Client: The target is BPSL0761 family protein, from Burkholderiaceae: MMTIPTERTKAVLDTRDFLKILSNAEEVTIPGLVQSVATSLLRHYPLVVDLDISASVLPSIWASPLTLERDEKGVARALRATFRTSTDRK

The starting nanobody is: QVQLQESGGGLVQAGGSLRLSCAASGSTLRGALVGWYRQAPGKQRELVAVIFSDITDYADSVKGRFTISRDNAKNTVYLQMDSLRPEDTAVYYCNAILPEDPKRSYWGQGTQVTVSS

Predicted complex (target, then binder):
């Protein structure tokens, strides 16, 4: 079933609230509660494709998942070049 | 100031039903982790049911008999208790943990439920 926008928005807001609770609350001792909540939240949580589409329309807010991958490769290439230049210079 | 008020307790015969309410003031229960706990004389307080958003879970001893629910418009969480047994006799408390201050939990004063044979 396709997630409608209200379901997606609710999943994001509920996930934010649950993460706040988990970050500082006393340990919750009901067996499987965290797994149950996580499973339910994931049902309508934004997909990678939702982020890609959102980034194409609102690039000041979202980066494309592919852009994140390219940026990581660029940083690694730059670091290698820096190390090579440093050792070549004497 | 956040306050929780339980209501709906009382005396009921075994097999009967009660609906407990936990009404909040001073903050919304939207986004809160809300639980019902109970404590019988001489026993430790135990978790009975919990709700977060539309997600619920229950202690094994009450599954199939108790239902927790929330009405955000009334800022109230309910515990529908069906097929009550003498073992369910206890003071029932609601507890809330709010995302804006998760280090602090709020407790109501409790409501007495007594189930007679």
């Amino acid at each position: 079933m396709m997630t409608i926008p209200t379901e997606r928005t609710k999943a994001v807001l509920d996930t934010r609230d649950f993460l706040k609770i988990l970050s500082n609350a006393e340990e919750v001792t009901i067996p499987g509660l965290v797994q149950s909540v996580a499973t339910s939240l994931l049902r309508h949580y934004p997909l990678v494709v939702d982020l890609d589409i959102s980034a194409s329309v609102l690039p000041s807010i979202w980066a494309s998942p592919l852009t994140l991958e390219r940026d990581e490769k660029g940083v690694a290439r730059a670091l290698r070049a820096t190390f090579r230049t440093s050792t070549d210079r004497k | 100031q956040v306050q929780l008020q339980e209501s709906g307790g009382g005396l009921v015969q075994a097999g009967g039903s009660l609906r407990l309410s936990c009404a909040a003031s001073g903050s919304t229960l939207r986004g809160a982790l809300v639980g019902w706990y109970r404590q019988a004389p001489g026993k430790q307080r135990e978790l009975v049911a919990v709700i977060f958003s539309d997600i619920t879970d229950y202690a094994d001893s009450v599954k199939g008999r108790f239902t927790i629910s929330r009405d955000n418009a009334k800022n109230t969480v309910y515990l529908q208790m069906d097929s009550l047994r003498p073992e369910d006799t206890a003071v029932y408390y609601c507890n809330a943990i709010l995302p804006e201050d998760p280090k602090r939990s709020y407790w109501g004063q409790g409501t007495q439920v007594t189930v007679s044979s």

Consultant: Each effect rests on how a structure prediction model rates the interface, so structures and outcomes alike are computed, not measured.

Client: Numbering each chain sequentially, what do the binder mutations Leu33Phe and Asp54Pro do?

Consultant: The pair is predicted to bind far worse. Originally, Leu33 in CDR1 rests against target Ile21, and Asp54 in CDR2 forms a salt bridge with target Lys10. Proline cannot supply that charge, but the mutant has no reliable placement, so the cause is uncertain.

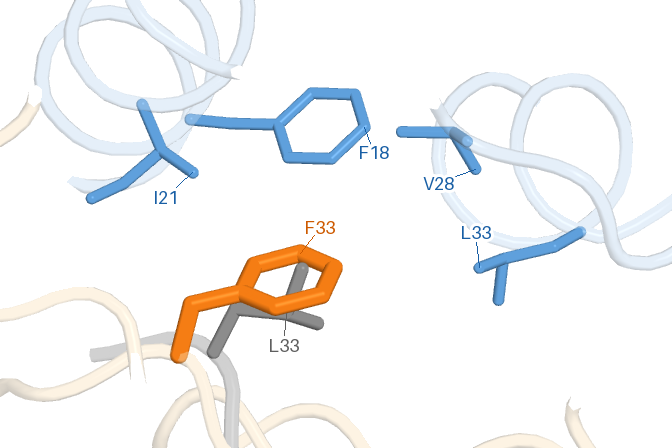
Binder Leu33Phe near target Phe18, Ile21, Val28 and Leu33, with the old side chain gray, the new orange and target residues blue. These views use one predicted model apiece and draw its polar contacts as dashes; the text follows the consensus of the predictions, so the two can differ.

Client: What about Ser53His, Ile97Arg and Pro102Thr?

Consultant: The modelled interface improves, and all three enter the baseline. In CDR2, His53 hydrogen-bonds to target Asp14 and Asp17, where serine reached Lys10 and Asp14. In CDR3, Arg97 keeps isoleucine's contact with target Ile21, adds Glu26 and Val28, and bonds to the backbone of Glu26 and Glu27. Thr102 retains target Lys20 but trades Ile21 and Asn24 for a backbone bond with Ala25. The added hydrogen bonds plausibly help, though no mutation is isolated.

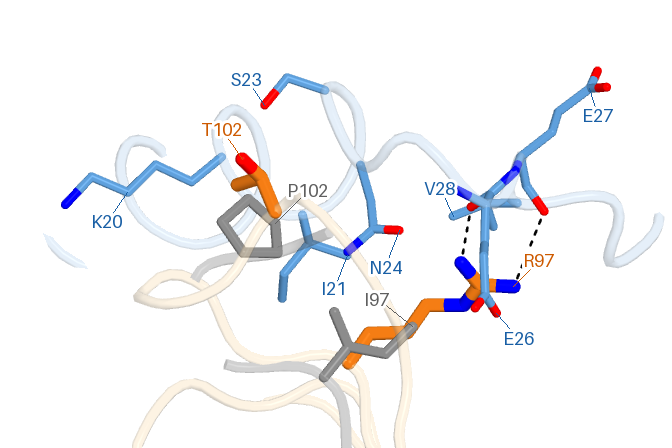
Pro102Thr and Ile97Arg with target Lys20, Ile21, Asn24, Glu26, Glu27 and Val28.

Client: And Ile55Val with Asp57Asn, in CDR2?

Consultant: This step is expected to enhance affinity, so both carry forward. The shorter Val55 stays against target Val37 and exchanges Ser40 for Ser36. Asp57 had no stable partner, while neutral Asn57 grazes target Pro31, Gly32, Leu33 and Ser36. These modest shifts don't clearly explain the gain.

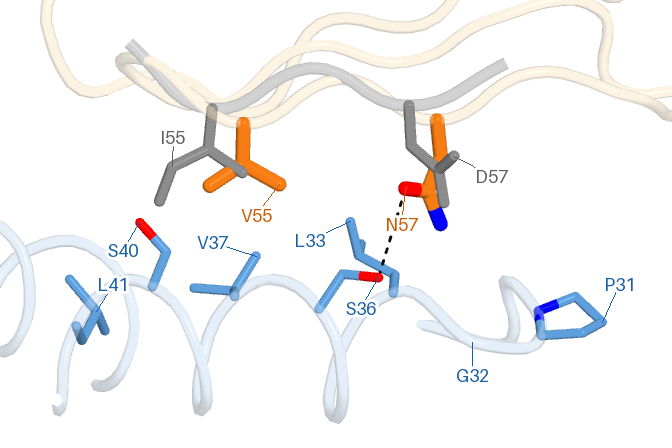
Ile55Val and Asp57Asn with target Pro31, Gly32, Leu33, Ser36, Val37 and Ser40.

Client: How do Gly31Tyr, Phe52Ile and Ser105Thr fare?

Consultant: The modelled interface deteriorates sharply. Phe52 in CDR2 spans target Asp17, Phe18, Ile21 and Val37, whereas isoleucine reaches only Phe18, and neighbouring binder His53 loses its hydrogen bonds. Tyr31 leans on target Asp17, and Thr105 still bonds to target Glu26, though without serine's backbone bond. Losing the broad aromatic ring is a likely contributor.

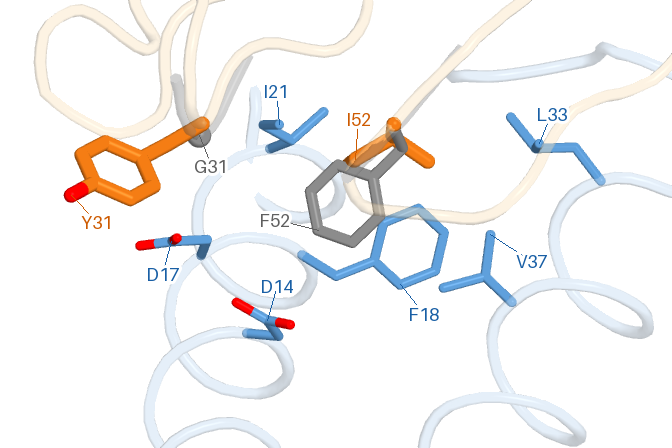
Phe52Ile and Gly31Tyr with target Asp14, Asp17, Phe18, Ile21 and Val37.

Client: What does Gly31Tyr do alone?

Consultant: It is predicted to bind worse. Like glycine, this CDR1 tyrosine only brushes target Asp17 and Ile21, and binder His53 loses its bond to Asp17. The bulk seems to disturb a nearby contact without compensation. The previous step's larger loss probably involves its other mutations too.

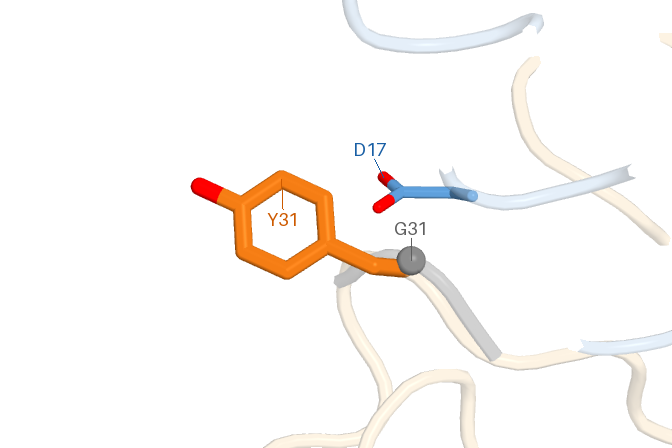
Gly31Tyr with target Asp17.

Client: What about reversing a CDR3 charge with Lys103Glu?

Consultant: Predicted binding is essentially unchanged, and the baseline keeps lysine. Either residue merely skims target Asn24 and Ala25, suggesting that charge matters little here.

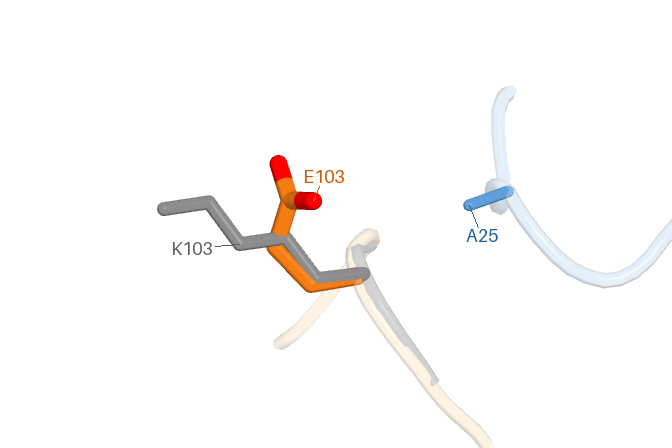
Lys103Glu with target Ala25.

Client: And Phe52Leu, Asp54Ile and Thr102Asp together?

Consultant: They are expected to reduce affinity greatly. In the baseline, Phe52 covers the target's hydrophobic patch, Asp54 lies at the fringe near target Lys10 and Ser40, and Thr102 engages target Lys20 and Ala25. The mutant cannot be placed with confidence, so there are no new contacts to interpret.

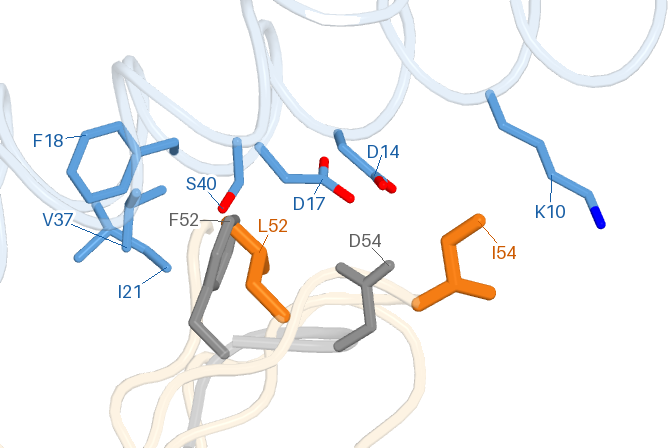
Phe52Leu and Asp54Ile with target Lys10, Asp17, Phe18, Ile21, Val37 and Ser40.

Client: What happens with Arg104Trp and Ser105Tyr in CDR3?

Consultant: That design is predicted to bind much worse. Trp104 still bonds to target Asn24 and adds packing on Asn24 and Ala25, but Tyr105 loses serine's hydrogen bonds to target Glu26. Binder Leu33 and Arg97 leave target Val28, and binder Asp101 releases Asn24. Binder Glu100 gains a salt bridge with target Arg16 while approaching like-charged Asp17. Two large rings may upset how the loop sits.

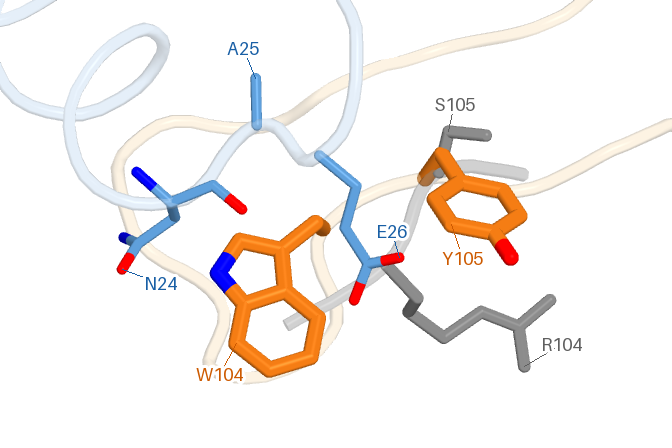
Arg104Trp and Ser105Tyr with target Asn24, Ala25 and Glu26.

Client: And Ser105Asp by itself?

Consultant: The modelled interface deteriorates. Aspartate touches target Glu26 but makes none of serine's hydrogen bonds, and it puts two negative charges together. Lost bonding and repulsion probably both contribute.

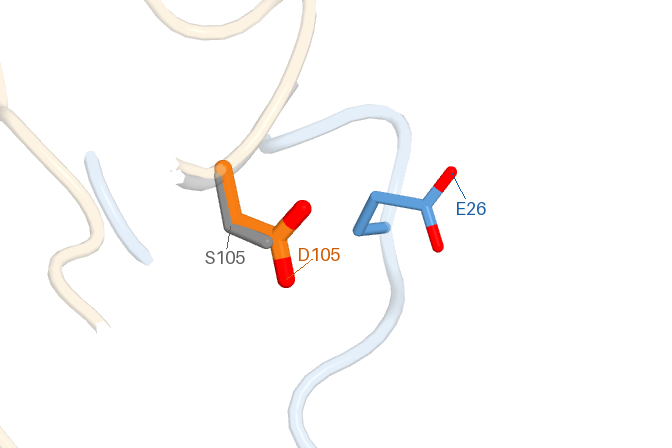
Ser105Asp with target Glu26.

Client: How about Phe52Tyr, Asp101Gln and Arg104Lys?

Consultant: This step is expected to reduce affinity substantially. Tyr52 keeps the hydrophobic contacts, leaves target Asp17 and bonds to the backbone of target Asp14 and Phe18. Gln101 and Lys104, however, lose their predecessors' backbone bonds to target Asn24. Binder His53 releases Asp17, and binder Arg97 gains a salt bridge with target Glu26 but loses its bond to Glu27. A loosened CDR3 may outweigh the gains; tyrosine's own effect is unresolved.

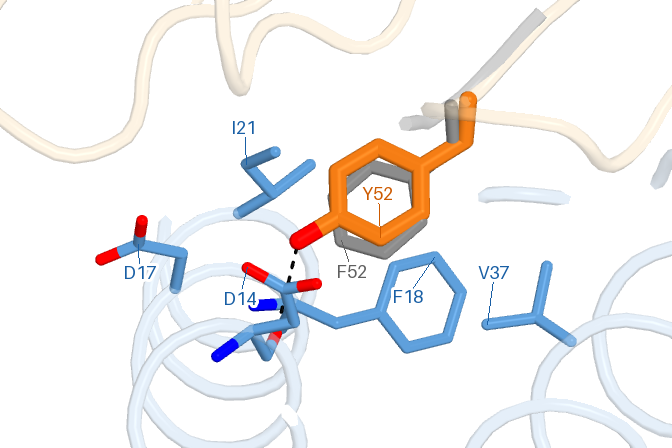
Phe52Tyr with target Asp14, Asp17, Phe18, Ile21 and Val37.

Client: What does Leu98Pro do?

Consultant: It is predicted to bind worse. Both residues hardly reach target Ile21, so proline probably acts by constraining the CDR3 backbone. Binder Leu33, Pro99 and Thr102 lose their respective contacts with target Val28, Ile21 and Lys20, although binder Arg104 now meets target Glu26.

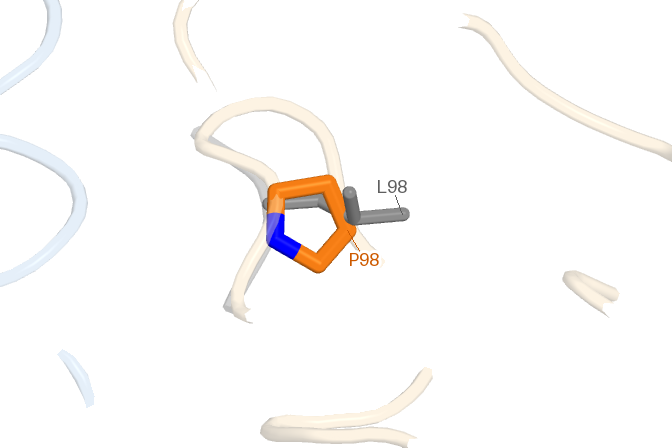
Leu98Pro, with no target residue near enough to draw.

Client: And Leu33Ala with Arg97Leu?

Consultant: The modelled interface deteriorates severely. Binder Ala33 keeps target Leu33 but loses Ile21 and Val28. Leu97 retains only target Ile21, its side chain unable to donate arginine's hydrogen bonds. The nanobody shifts, bringing its Tyr37 onto target Ile30 and Pro31, while its His53 releases target Asp14. The original pair seems to help hold the orientation.

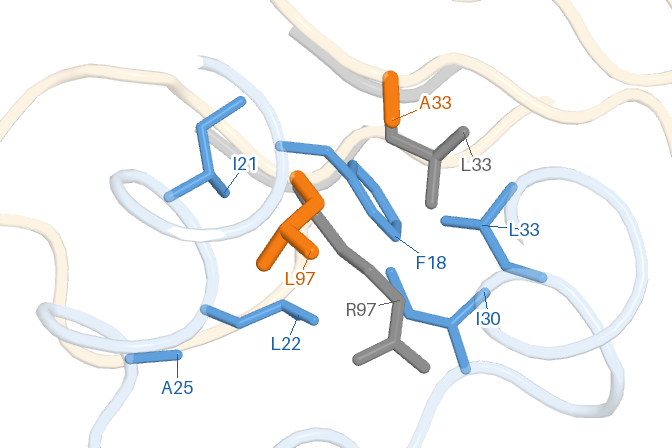
Arg97Leu and Leu33Ala, with the old binder overlaid on the new pose, near target Phe18, Ile21, Ala25, Ile30 and Leu33.

Client: What about Val50Trp in CDR2?

Consultant: It is predicted to bind better and joins the baseline. Valine touched target Ile30, whereas tryptophan lies across target Leu33, Ser36 and Val37. Its broad ring probably covers this largely nonpolar helix face more fully, outweighing the lost contact between binder Leu33 and target Val28.

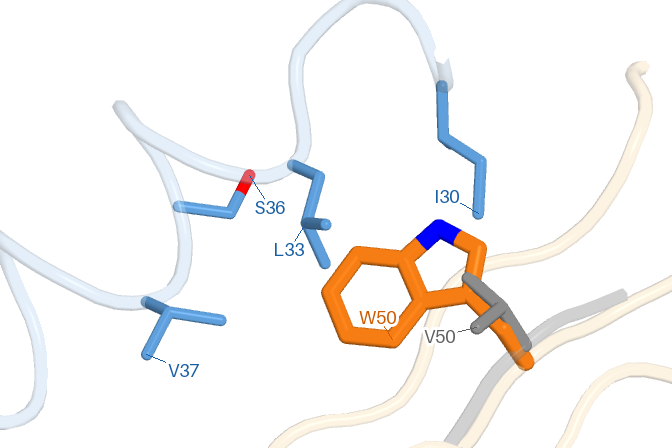
Val50Trp with target Ile30, Leu33, Ser36 and Val37.

Client: How do Gly31Ser, Ala32Thr and Ser105Phe compare with that baseline?

Consultant: They are expected to reduce affinity sharply. Both CDR1 positions remain peripheral. Phe105 rests against target Glu26 without serine's hydrogen bonds, binder Arg97 loses its bond to target Glu27, and binder Thr102 leaves target Lys20 and Ala25. Although binder Trp50 gains target Ile30, disruption of CDR3 plausibly dominates.

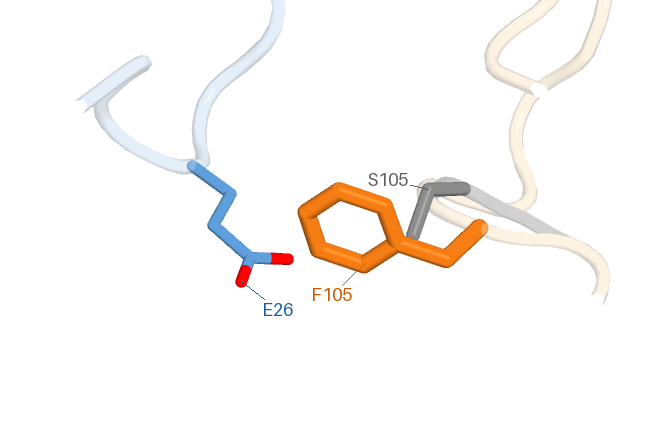
Ser105Phe with target Glu26.

Client: And Pro99Ala in CDR3?

Consultant: The modelled interface holds about level, and proline stays. Proline contacts target Asp17, Lys20 and Ile21; alanine keeps only Asp17. Binder Arg97 picks up target Asn24 while some other contacts slip, so the contacts don't readily explain this tolerance.

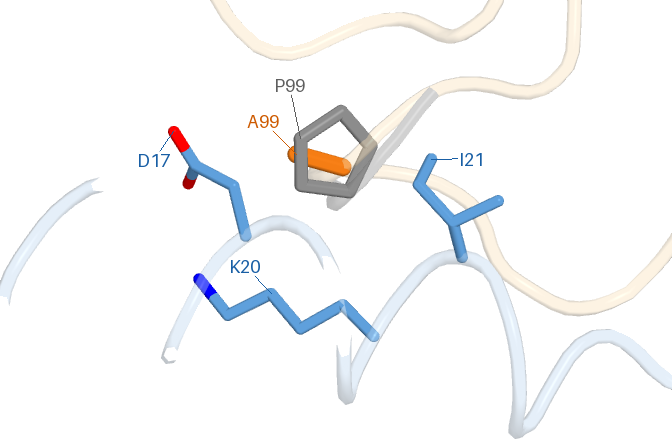
Pro99Ala with target Asp17, Lys20 and Ile21.

Client: What about His53Ser, Arg97Ile and Lys103Pro?

Consultant: The combination is predicted to bind worse. Ser53 returns to target Lys10 and Asp14, giving up Asp17, and Ile97 keeps only target Ile21. Pro103 settles against target Asn24, while binder Asp101 and Thr102 lose their backbone bonds. This fits a role for His53 and Arg97, though the proline could also be responsible.

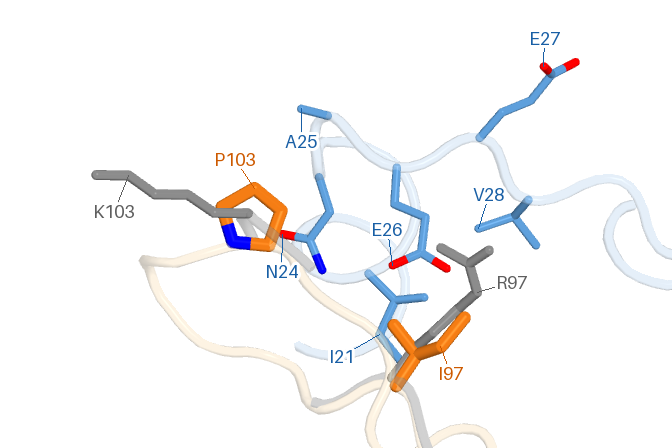
Arg97Ile and Lys103Pro with target Ile21, Asn24, Ala25, Glu26, Glu27 and Val28.

Client: Which design comes out best overall?

Consultant: The one carrying Val50Trp, Ser53His, Ile55Val, Asp57Asn, Ile97Arg and Pro102Thr. It has a confidently modelled interface and is predicted to bind far better than the start: QVQLQESGGGLVQAGGSLRLSCAASGSTLRGALVGWYRQAPGKQRELVAWIFHDVTNYADSVKGRFTISRDNAKNTVYLQMDSLRPEDTAVYYCNARLPEDTKRSYWGQGTQVTVSS

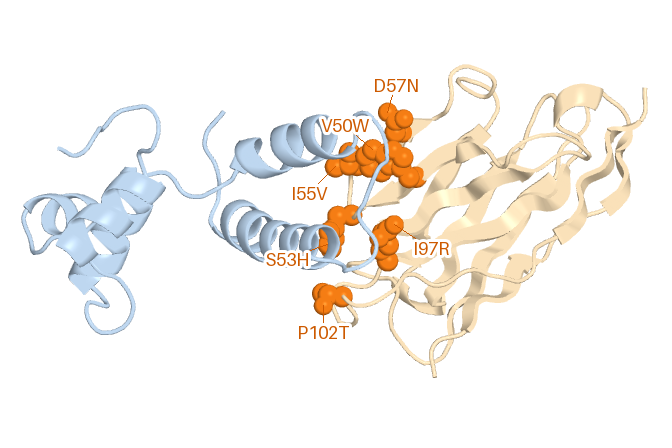
The final complex, with the target pale blue, the binder pale orange and side chains that differ from the start as orange spheres.

Client: So what does this target want from a binder?

Consultant: The predictions favor broad hydrophobic cover of target Phe18, Ile21, Leu33 and Val37, supplied by binder Trp50, Phe52 and Leu33, with Val55 and framework Leu47 alongside. At the polar edge, binder His53 bonds to target Asp14 and Asp17, and binder Asp54 pairs with target Lys10, despite sitting near Asp14.

They also favor a CDR3 that hydrogen-bonds along the target loop from Asn24 to Glu27, using the long donor Arg97, backbone bonds involving Asp101, Thr102 and Arg104, and the small hydroxyl-bearing Ser105. Binder positions 99 and 103 tolerate alanine and glutamate respectively.

They argue against tyrosine at binder position 31, proline at 98 and aspartate at 105. Shrinking Phe52, replacing binder Leu33 or Arg97, and putting a ring at 105 also look unfavorable, though that evidence comes only from combined mutations.